The target was a Sel1 repeat-containing protein from Alphaproteobacteria.

Target sequence: MGRKDTDLTHYVADRLAAAENGKTDAFYDLGLLYSTGQGVDRDYVQAHKWFNLAAINGLHRAAVDRGELARDMNVRDIAKAQRQAREWLARH

Starting minibinder sequence: MTEREEALNYILELAKEFGVTDLTDEFIEFLINRYIEDYKEFYESEKDNGKSDEEIKEMYLKRFMLRFLKKVAMR

The two are predicted to dock like this:
């Protein structure tokens, strides 16, 4: 990716701020960022959590991407991601 | 430049940038169709949020790049 076109670390920070305000598309973008390791270290637990939050808000494509990601995750990490999504909802 | 030509050019740029060398014509066609349909959906969802057309396009291209990387990895 061209360096003048993106500061992916800044983009991650922007999406995290939008997620604090409950923005569904920010949840989805965080799922993409963590699943691809762009701007952050790749982390499938985080990616699953963020896709799950977007899907709960009605974004069907996030449910699809969550399912694709889950194929490469063990059951323990999926349970961890689900727990983290519940914890997020309890605090926001 | 047509929407399809724009999509193809961007897909090929992404493939070159990320070293993806094994895209089939069928997969490229799938990606072109996703580019066009997803942009229309994104624009409609964002057009009333005070963003310029240029900002909307820039946000969309970033999202498409991320979706491209995920789809290639999970083929």
């Amino acid at each position: 990716m061209g360096r003048k076109d993106t500061d992916l670390t800044h983009y991650v920070a922007d999406r995290l701020a939008a997620a604090e305000n409950g923005k569904t598309d920010a949840f989805y973008d965080l799922g993409l960022l963590y699943s691809t390791g762009q701007g952050v270290d790749r982390d499938y637990v985080q990616a699953h959590k963020w896709f799950n939050l977007a899907a709960i808000n009605g974004l069907h494509r996030a449910a699809v991407d969550r399912g694709e990601l889950a194929r490469d995750m063990n059951v323990r990490d999926i349970a961890k991601a689900q727990r983290q999504a519940r914890e997020w909802l309890a605090r926001h | 430049m047509t929407e399809r030509e724009e999509a193809l050019n961007y897909i090929l740029e992404l493939a070159k940038e990320f070293g993806v060398t094994d895209l089939t014509d069928e997969f490229i066609e799938f990606l072109i169709n996703r580019y066009i349909e997803d942009y229309k959906e994104f624009y409609e969802s964002e057009k009333d949020n005070g963003k310029s057309d240029e900002e909307i396009k820039e946000m969309y291209l970033k999202r498409f790049m991320l979706r491209f990387l995920k789809k290639v990895a999970m083929r």

All structures and binding effects were computed rather than measured.

Step 1 introduced p.Glu58His and p.Met65Ile into binder helix 3, and the predicted hold on the target was far looser than that of the starting design, which remained the template (the best design so far). Binder Glu58 had grazed target Asp5, and Met65 had lacked a stable partner. The variant could not be placed reliably, leaving the loss unexplained.

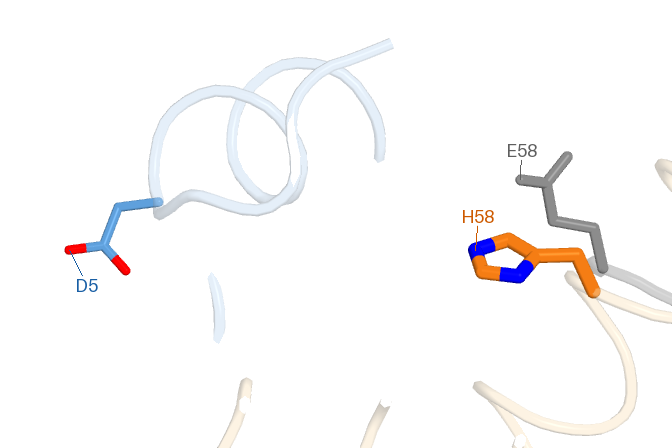
The p.Glu58His site and target Asp5, with the old side chain gray, the new one orange and the target residue blue. The close-ups each come from a single predicted structure, whose polar contacts are dashed; only those that persist from model to model count as bonds in the text.

In step 2, p.Lys62Ile improved predicted binding and entered the template. Both side chains lay against target Tyr11 from helix 3, suggesting that a compact hydrophobic group suited this aromatic surface better than a flexible, charged one. Binder Met74 lost its contact with target Leu69.

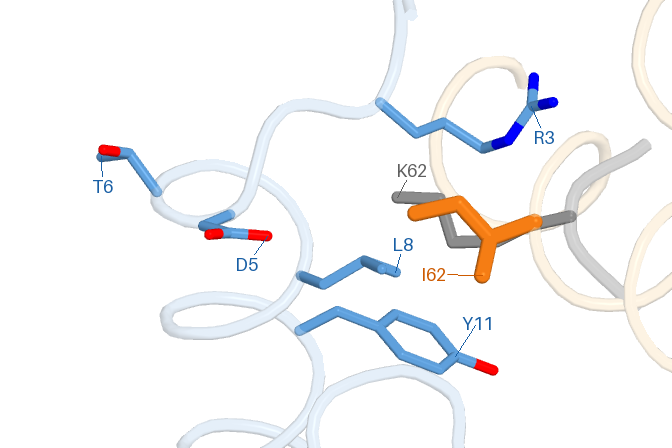
The p.Lys62Ile site with target Arg3, Leu8 and Tyr11.

With p.Arg63His and p.Leu66Ile, in step 3, the binder was expected to bind far worse. Its residue 63 exchanged a salt bridge to target Asp29 for contact with target Tyr11, while Ile66 kept target Leu32 and Leu33 but lost Gln38. Neighbouring binder Arg67 lost its bonds to target Tyr28 and Asp65. Neither substitution was kept.

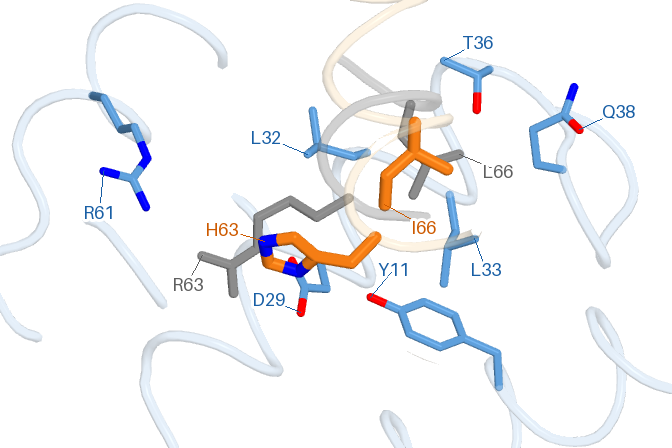
The p.Arg63His and p.Leu66Ile sites with target Tyr11, Asp29, Leu32 and Gln38.

Step 4, p.Leu14Met with p.Ile62Ala, gave a large predicted loss against the template. Binder position 14, in helix 1, engaged the target in neither form. Ala62 still met target Tyr11, but its methyl group presumably covered less of the ring, although this substitution was not tested alone.

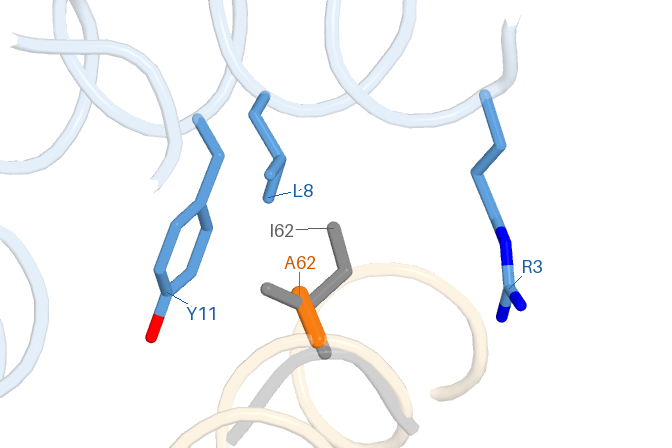
The p.Ile62Ala site with target Arg3, Leu8 and Tyr11.

In step 5, the p.Lys51His variant roughly tied with the template on modelled affinity and was not adopted. A salt bridge from this binder loop to target Asp14 disappeared, implying that the pair contributed little.

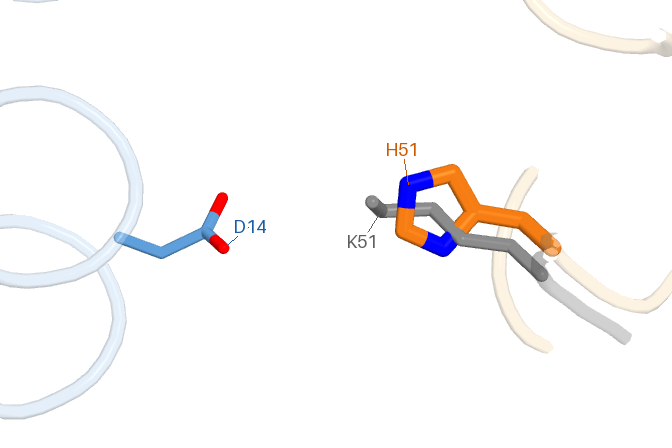
The p.Lys51His site with target Asp14.

For p.Met59Trp with p.Leu66Ile, in step 6, computed affinity declined sharply. The tryptophan, in helix 3, reached target His10 and Asp14 as well as Tyr11, and Ile66 retained the leucine's partners. However, binder Arg67 again lost its bonds to target Tyr28 and Asp65, and binder Lys70 left target Phe51. The same losses had occurred in step 3, so the shared β-branched Ile66 may have unsettled the helix.

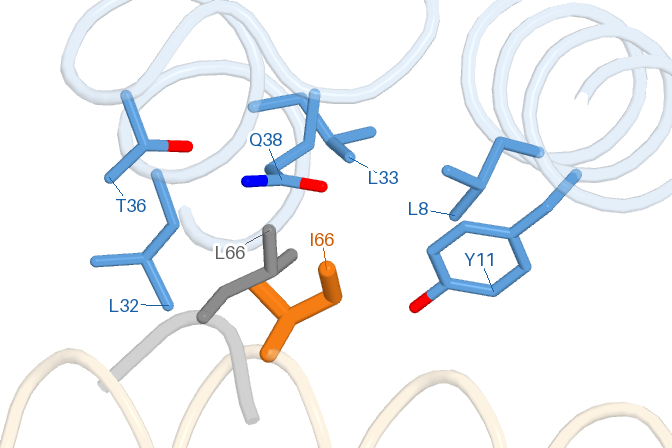
The p.Leu66Ile site with target Leu32, Leu33 and Gln38.

Step 7 introduced p.Arg63Gly, and the modelled hold was looser than the template's. Glycine removed a positive charge near target Arg15 and Arg61, but also the salt bridge to target Asp29, and binder Arg67 lost its hydrogen bond to target Tyr28. The arginine's interactions apparently outweighed any repulsion; glycine also tends to destabilize helices.

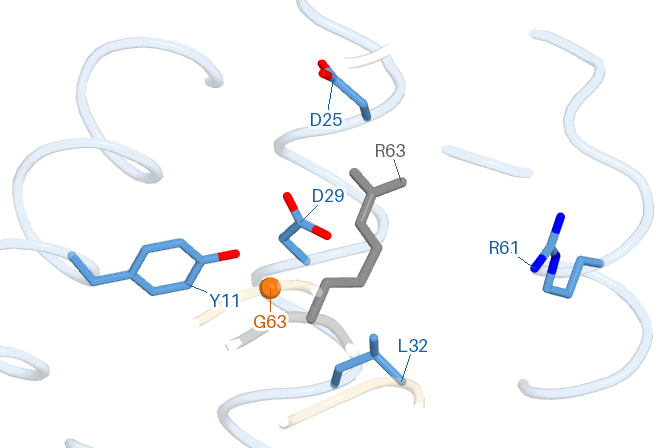
The p.Arg63Gly site with target Tyr11, Asp29 and Arg61.

In step 8, p.Phe42Arg with p.Leu69Asp greatly reduced predicted binding, and no dependable binding geometry emerged. Binder Phe42, in helix 2, had only brushed target Asp29, whereas binder Leu69 had rested against target Thr36 and Gln38. Burying a carboxylate there could have been costly, but the two effects were not separated.

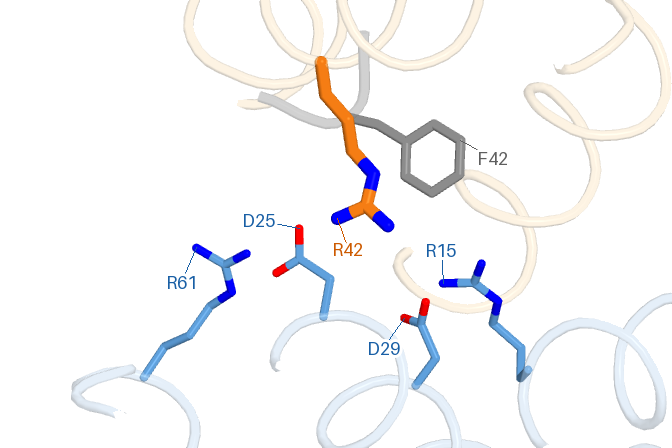
The p.Phe42Arg site, superposed on the earlier pose, with target Arg15, Asp25, Asp29 and Arg61.

With p.Arg63Leu and p.Leu69Ile, in step 9, the binder was expected to bind far worse than the template. It adopted a different pose: residue 63 moved from target Asp29 to Leu8 and Tyr11, and residue 69 left target Thr36 and Gln38 for a marginal contact with target Arg61. The lost salt bridge may have helped to position helix 3.

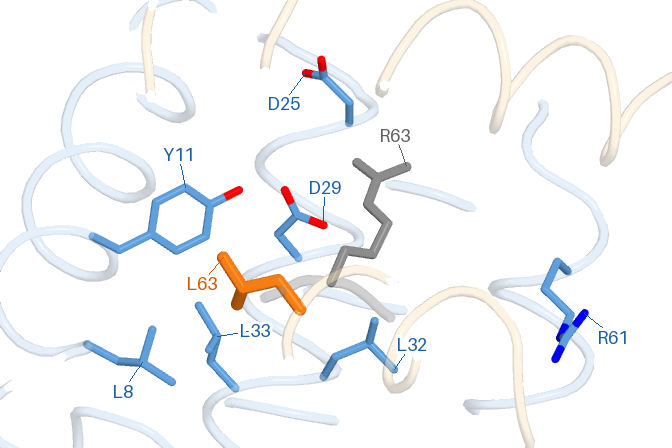
The p.Arg63Leu site with target Leu8, Tyr11 and Asp29.

Step 10, p.Tyr10Asp with p.Met74Asn, produced a large computed loss. Binder residue 74 gave up packing against target Thr36 and only skimmed target Glu68, and binder Arg67 lost its salt bridge to target Asp65. Binder position 10 had no persistent target contact either way, so any harm from aspartate might have arisen within the binder's fold.

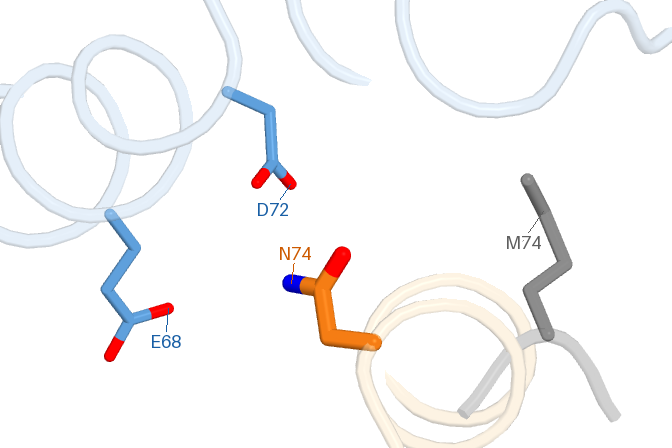
The p.Met74Asn site, with the old binder superposed on the new pose, beside target Glu68 and Asp72.

In step 11, p.Glu17Arg approximately matched the template on predicted affinity and was not retained. This helix 1 residue lost only a faint contact with target Met1, consistent with a peripheral site that tolerated charge reversal.

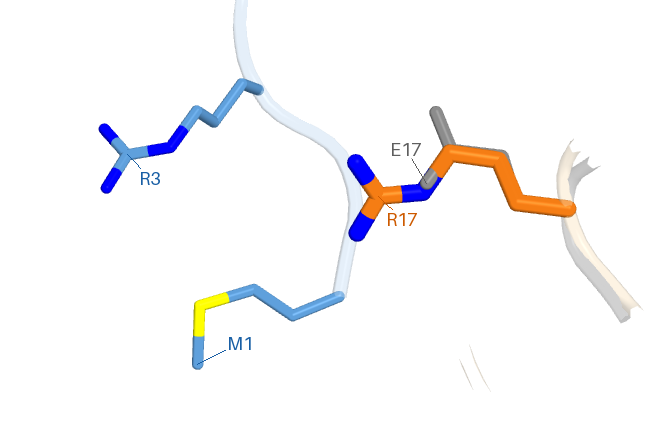
The p.Glu17Arg site with target Met1 and Arg3.

For p.Arg63Asn, in step 12, modelled affinity declined. A hydrogen bond replaced the salt bridge to target Asp29, and binder Arg67 lost its bonds to target Tyr28 and Asp65. A short, neutral donor seemed an inadequate replacement for arginine's reach and charge.

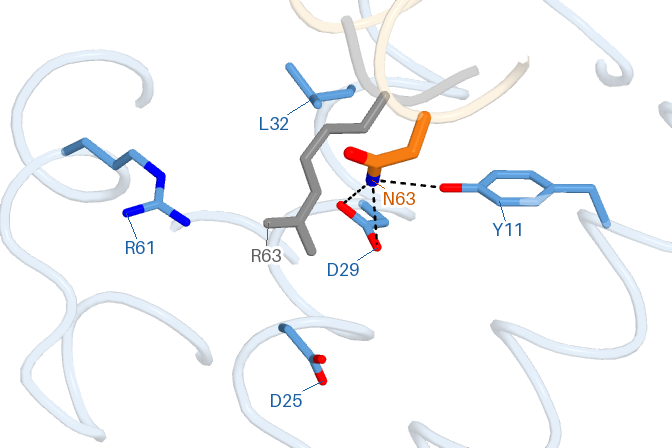
The p.Arg63Asn site with target Asp25 and Asp29.

Step 13 combined p.Asn49Thr and p.Lys70Leu; the predicted hold was firmer, and both entered the template. Binder loop residue 49 had no stable target partner before or after. In helix 3, Leu70 preserved packing against target Phe51 and Asp65 without the lysine's salt bridge to target Glu68, while binder Leu66 and Arg67 gained packing against target Tyr11 and Tyr28, respectively. A better hydrophobic match to Phe51 was plausible, although neither substitution was isolated.

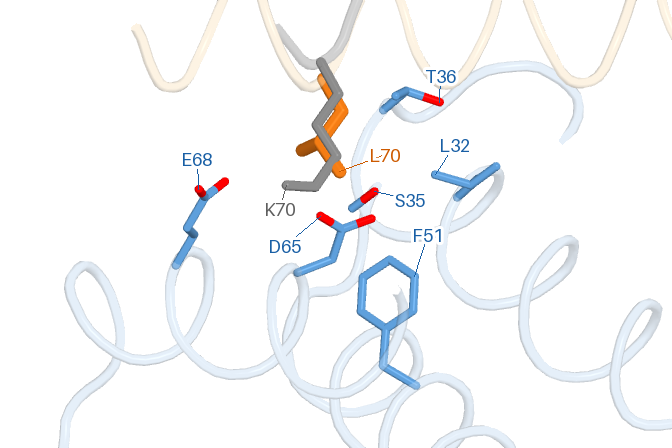
The p.Lys70Leu site with target Phe51, Asp65 and Glu68.

In step 14, the computed effect of p.Phe18Asn was about neutral, leaving the template unchanged. Neither side chain at this helix 1 position engaged the target consistently, and the contacts lost elsewhere, from binder Glu17 and Leu66 to target Met1 and Tyr11, appeared dispensable.

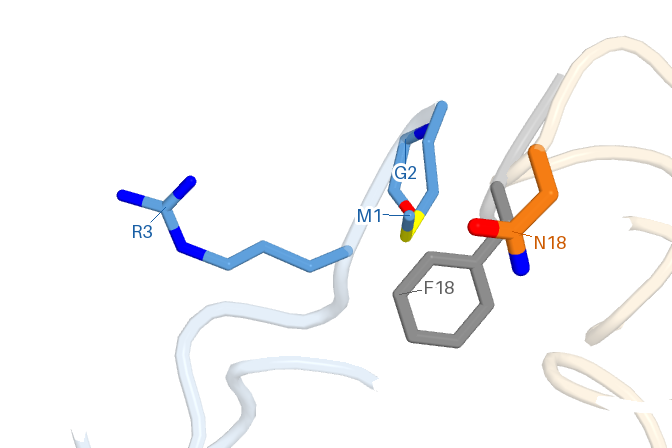
The p.Phe18Asn site with target Met1, Gly2 and Arg3.

With p.Arg63Asn and p.Met74Glu, in step 15, the binder was predicted to bind worse. Its Asn63 formed hydrogen bonds to target Tyr11 and Asp29 in place of the salt bridge. Glu74 replaced methionine's light contacts with a negative charge near target Asp65, which lost its salt bridge to binder Lys71. Repulsion may have contributed, but p.Arg63Asn had already been unfavorable alone.

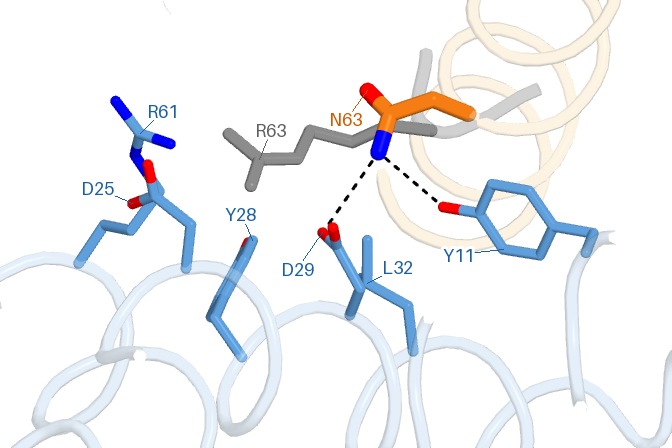
The p.Arg63Asn site with target Tyr11, Tyr28 and Asp29.

Step 16, p.Glu55Asn with p.Arg67Ile, gave a predicted gain and became the template. Binder position 55, in helix 3, lacked a lasting target contact in either form. Ile67 kept the packing against target Leu32 and removed a positive charge beside target Arg61, while binder Arg34 took over hydrogen bonding to target Tyr28. Relief of repulsion was a reasonable explanation, although the gain belonged to the pair.

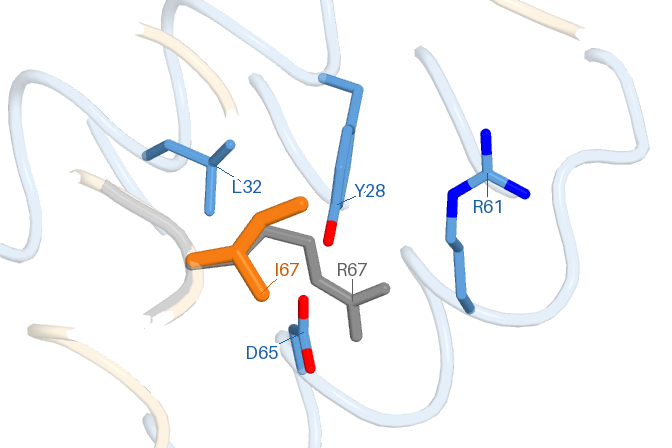
The p.Arg67Ile site with target Tyr28, Leu32 and Arg61.

In step 17, p.Arg34Tyr with p.Tyr43Leu, both in helix 2, roughly tied with the template on computed affinity and was not kept. Binder Tyr34 maintained the hydrogen bond to target Tyr28 and lay against target Arg61, where arginine had presented a like charge. Position 43 stayed without a regular target partner, and binder Glu46 lost its salt bridge to target Lys23.

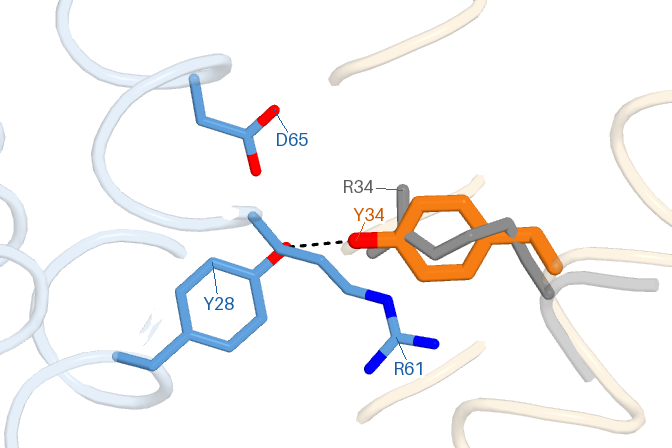
The p.Arg34Tyr site with target Tyr28, Arg61 and Asp65.

For p.Arg34Tyr alone, in step 18, predicted affinity held about steady, and the template stood. Tyrosine made the same contacts as in step 17, suggesting that p.Tyr43Leu had mattered little. Any relief of repulsion may have been offset by reduced contact of binder Ser45 and Arg63 with target Asp25.

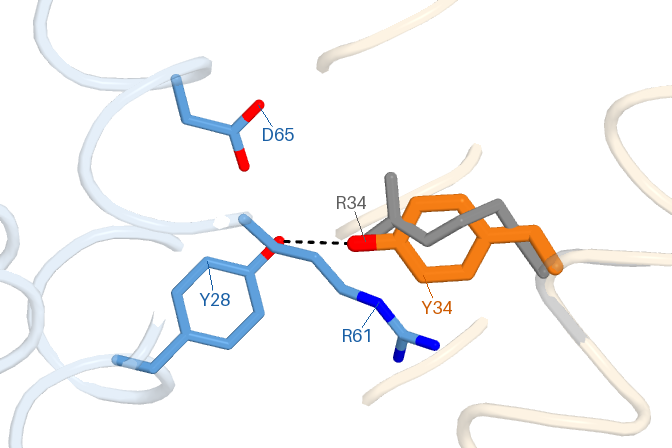
The p.Arg34Tyr substitution beside target Tyr28, Arg61 and Asp65.

Step 19 introduced p.Leu61Gly and p.Ile62Phe, and the modelled hold was far looser. The pose changed, carrying binder residue 62 from target Arg3, Asp7 and Tyr11 to target Asp65, Glu68 and Leu69, and binder residue 61 lost a slight contact with target Arg3. An oversized ring, a glycine-weakened helix or both could have been responsible.

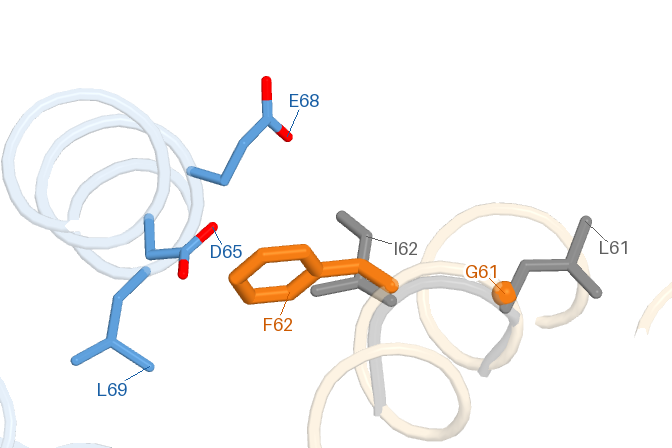
The p.Leu61Gly and p.Ile62Phe sites, with the old binder superposed on the new pose, beside target Asp65, Glu68 and Leu69.

The best design was that of step 16, carrying p.Asn49Thr, p.Glu55Asn, p.Lys62Ile, p.Arg67Ile and p.Lys70Leu. It was predicted to bind far better than the starting design, through a confidently modelled interface.

Final sequence: MTEREEALNYILELAKEFGVTDLTDEFIEFLINRYIEDYKEFYESEKDTGKSDENIKEMYLIRFMLIFLLKVAMR

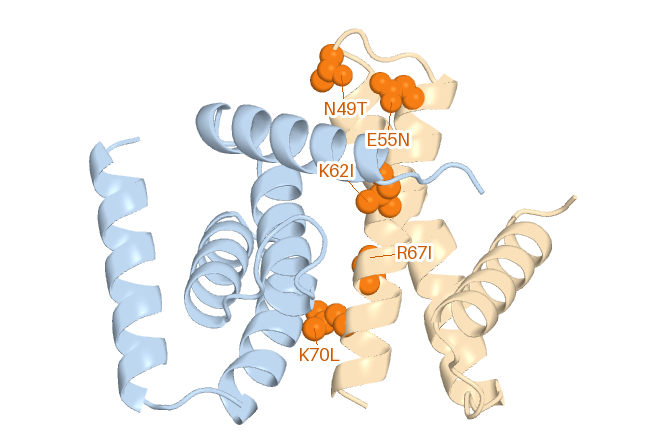
The final complex, with the target pale blue, the binder pale orange and side chains differing from the start as orange spheres.

Overall, the predictions favored a largely aliphatic face on binder helix 3: Ile62 against target Tyr11, Leu66 against target Leu32 and Leu33, Ile67 against target Leu32, Leu69 against target Gln38, and Leu70 against target Phe51. Of these, only Ile62 was supported by a single substitution. Charge was favored at binder Arg63, which bridged target Asp25 and Asp29 and outperformed glycine and asparagine. Binder Asp38 and Glu41 also paired with target Arg61, and binder Lys71 with target Asp65 and Glu68, although these positions were never varied. Either arginine or tyrosine at binder position 34 supplied a hydrogen bond to target Tyr28.

The predictions disfavored replacing binder Arg63. On the less certain evidence of paired substitutions, they also argued against a much smaller or larger side chain at binder position 62, isoleucine at 66, aspartate or isoleucine at 69, and asparagine or glutamate at 74.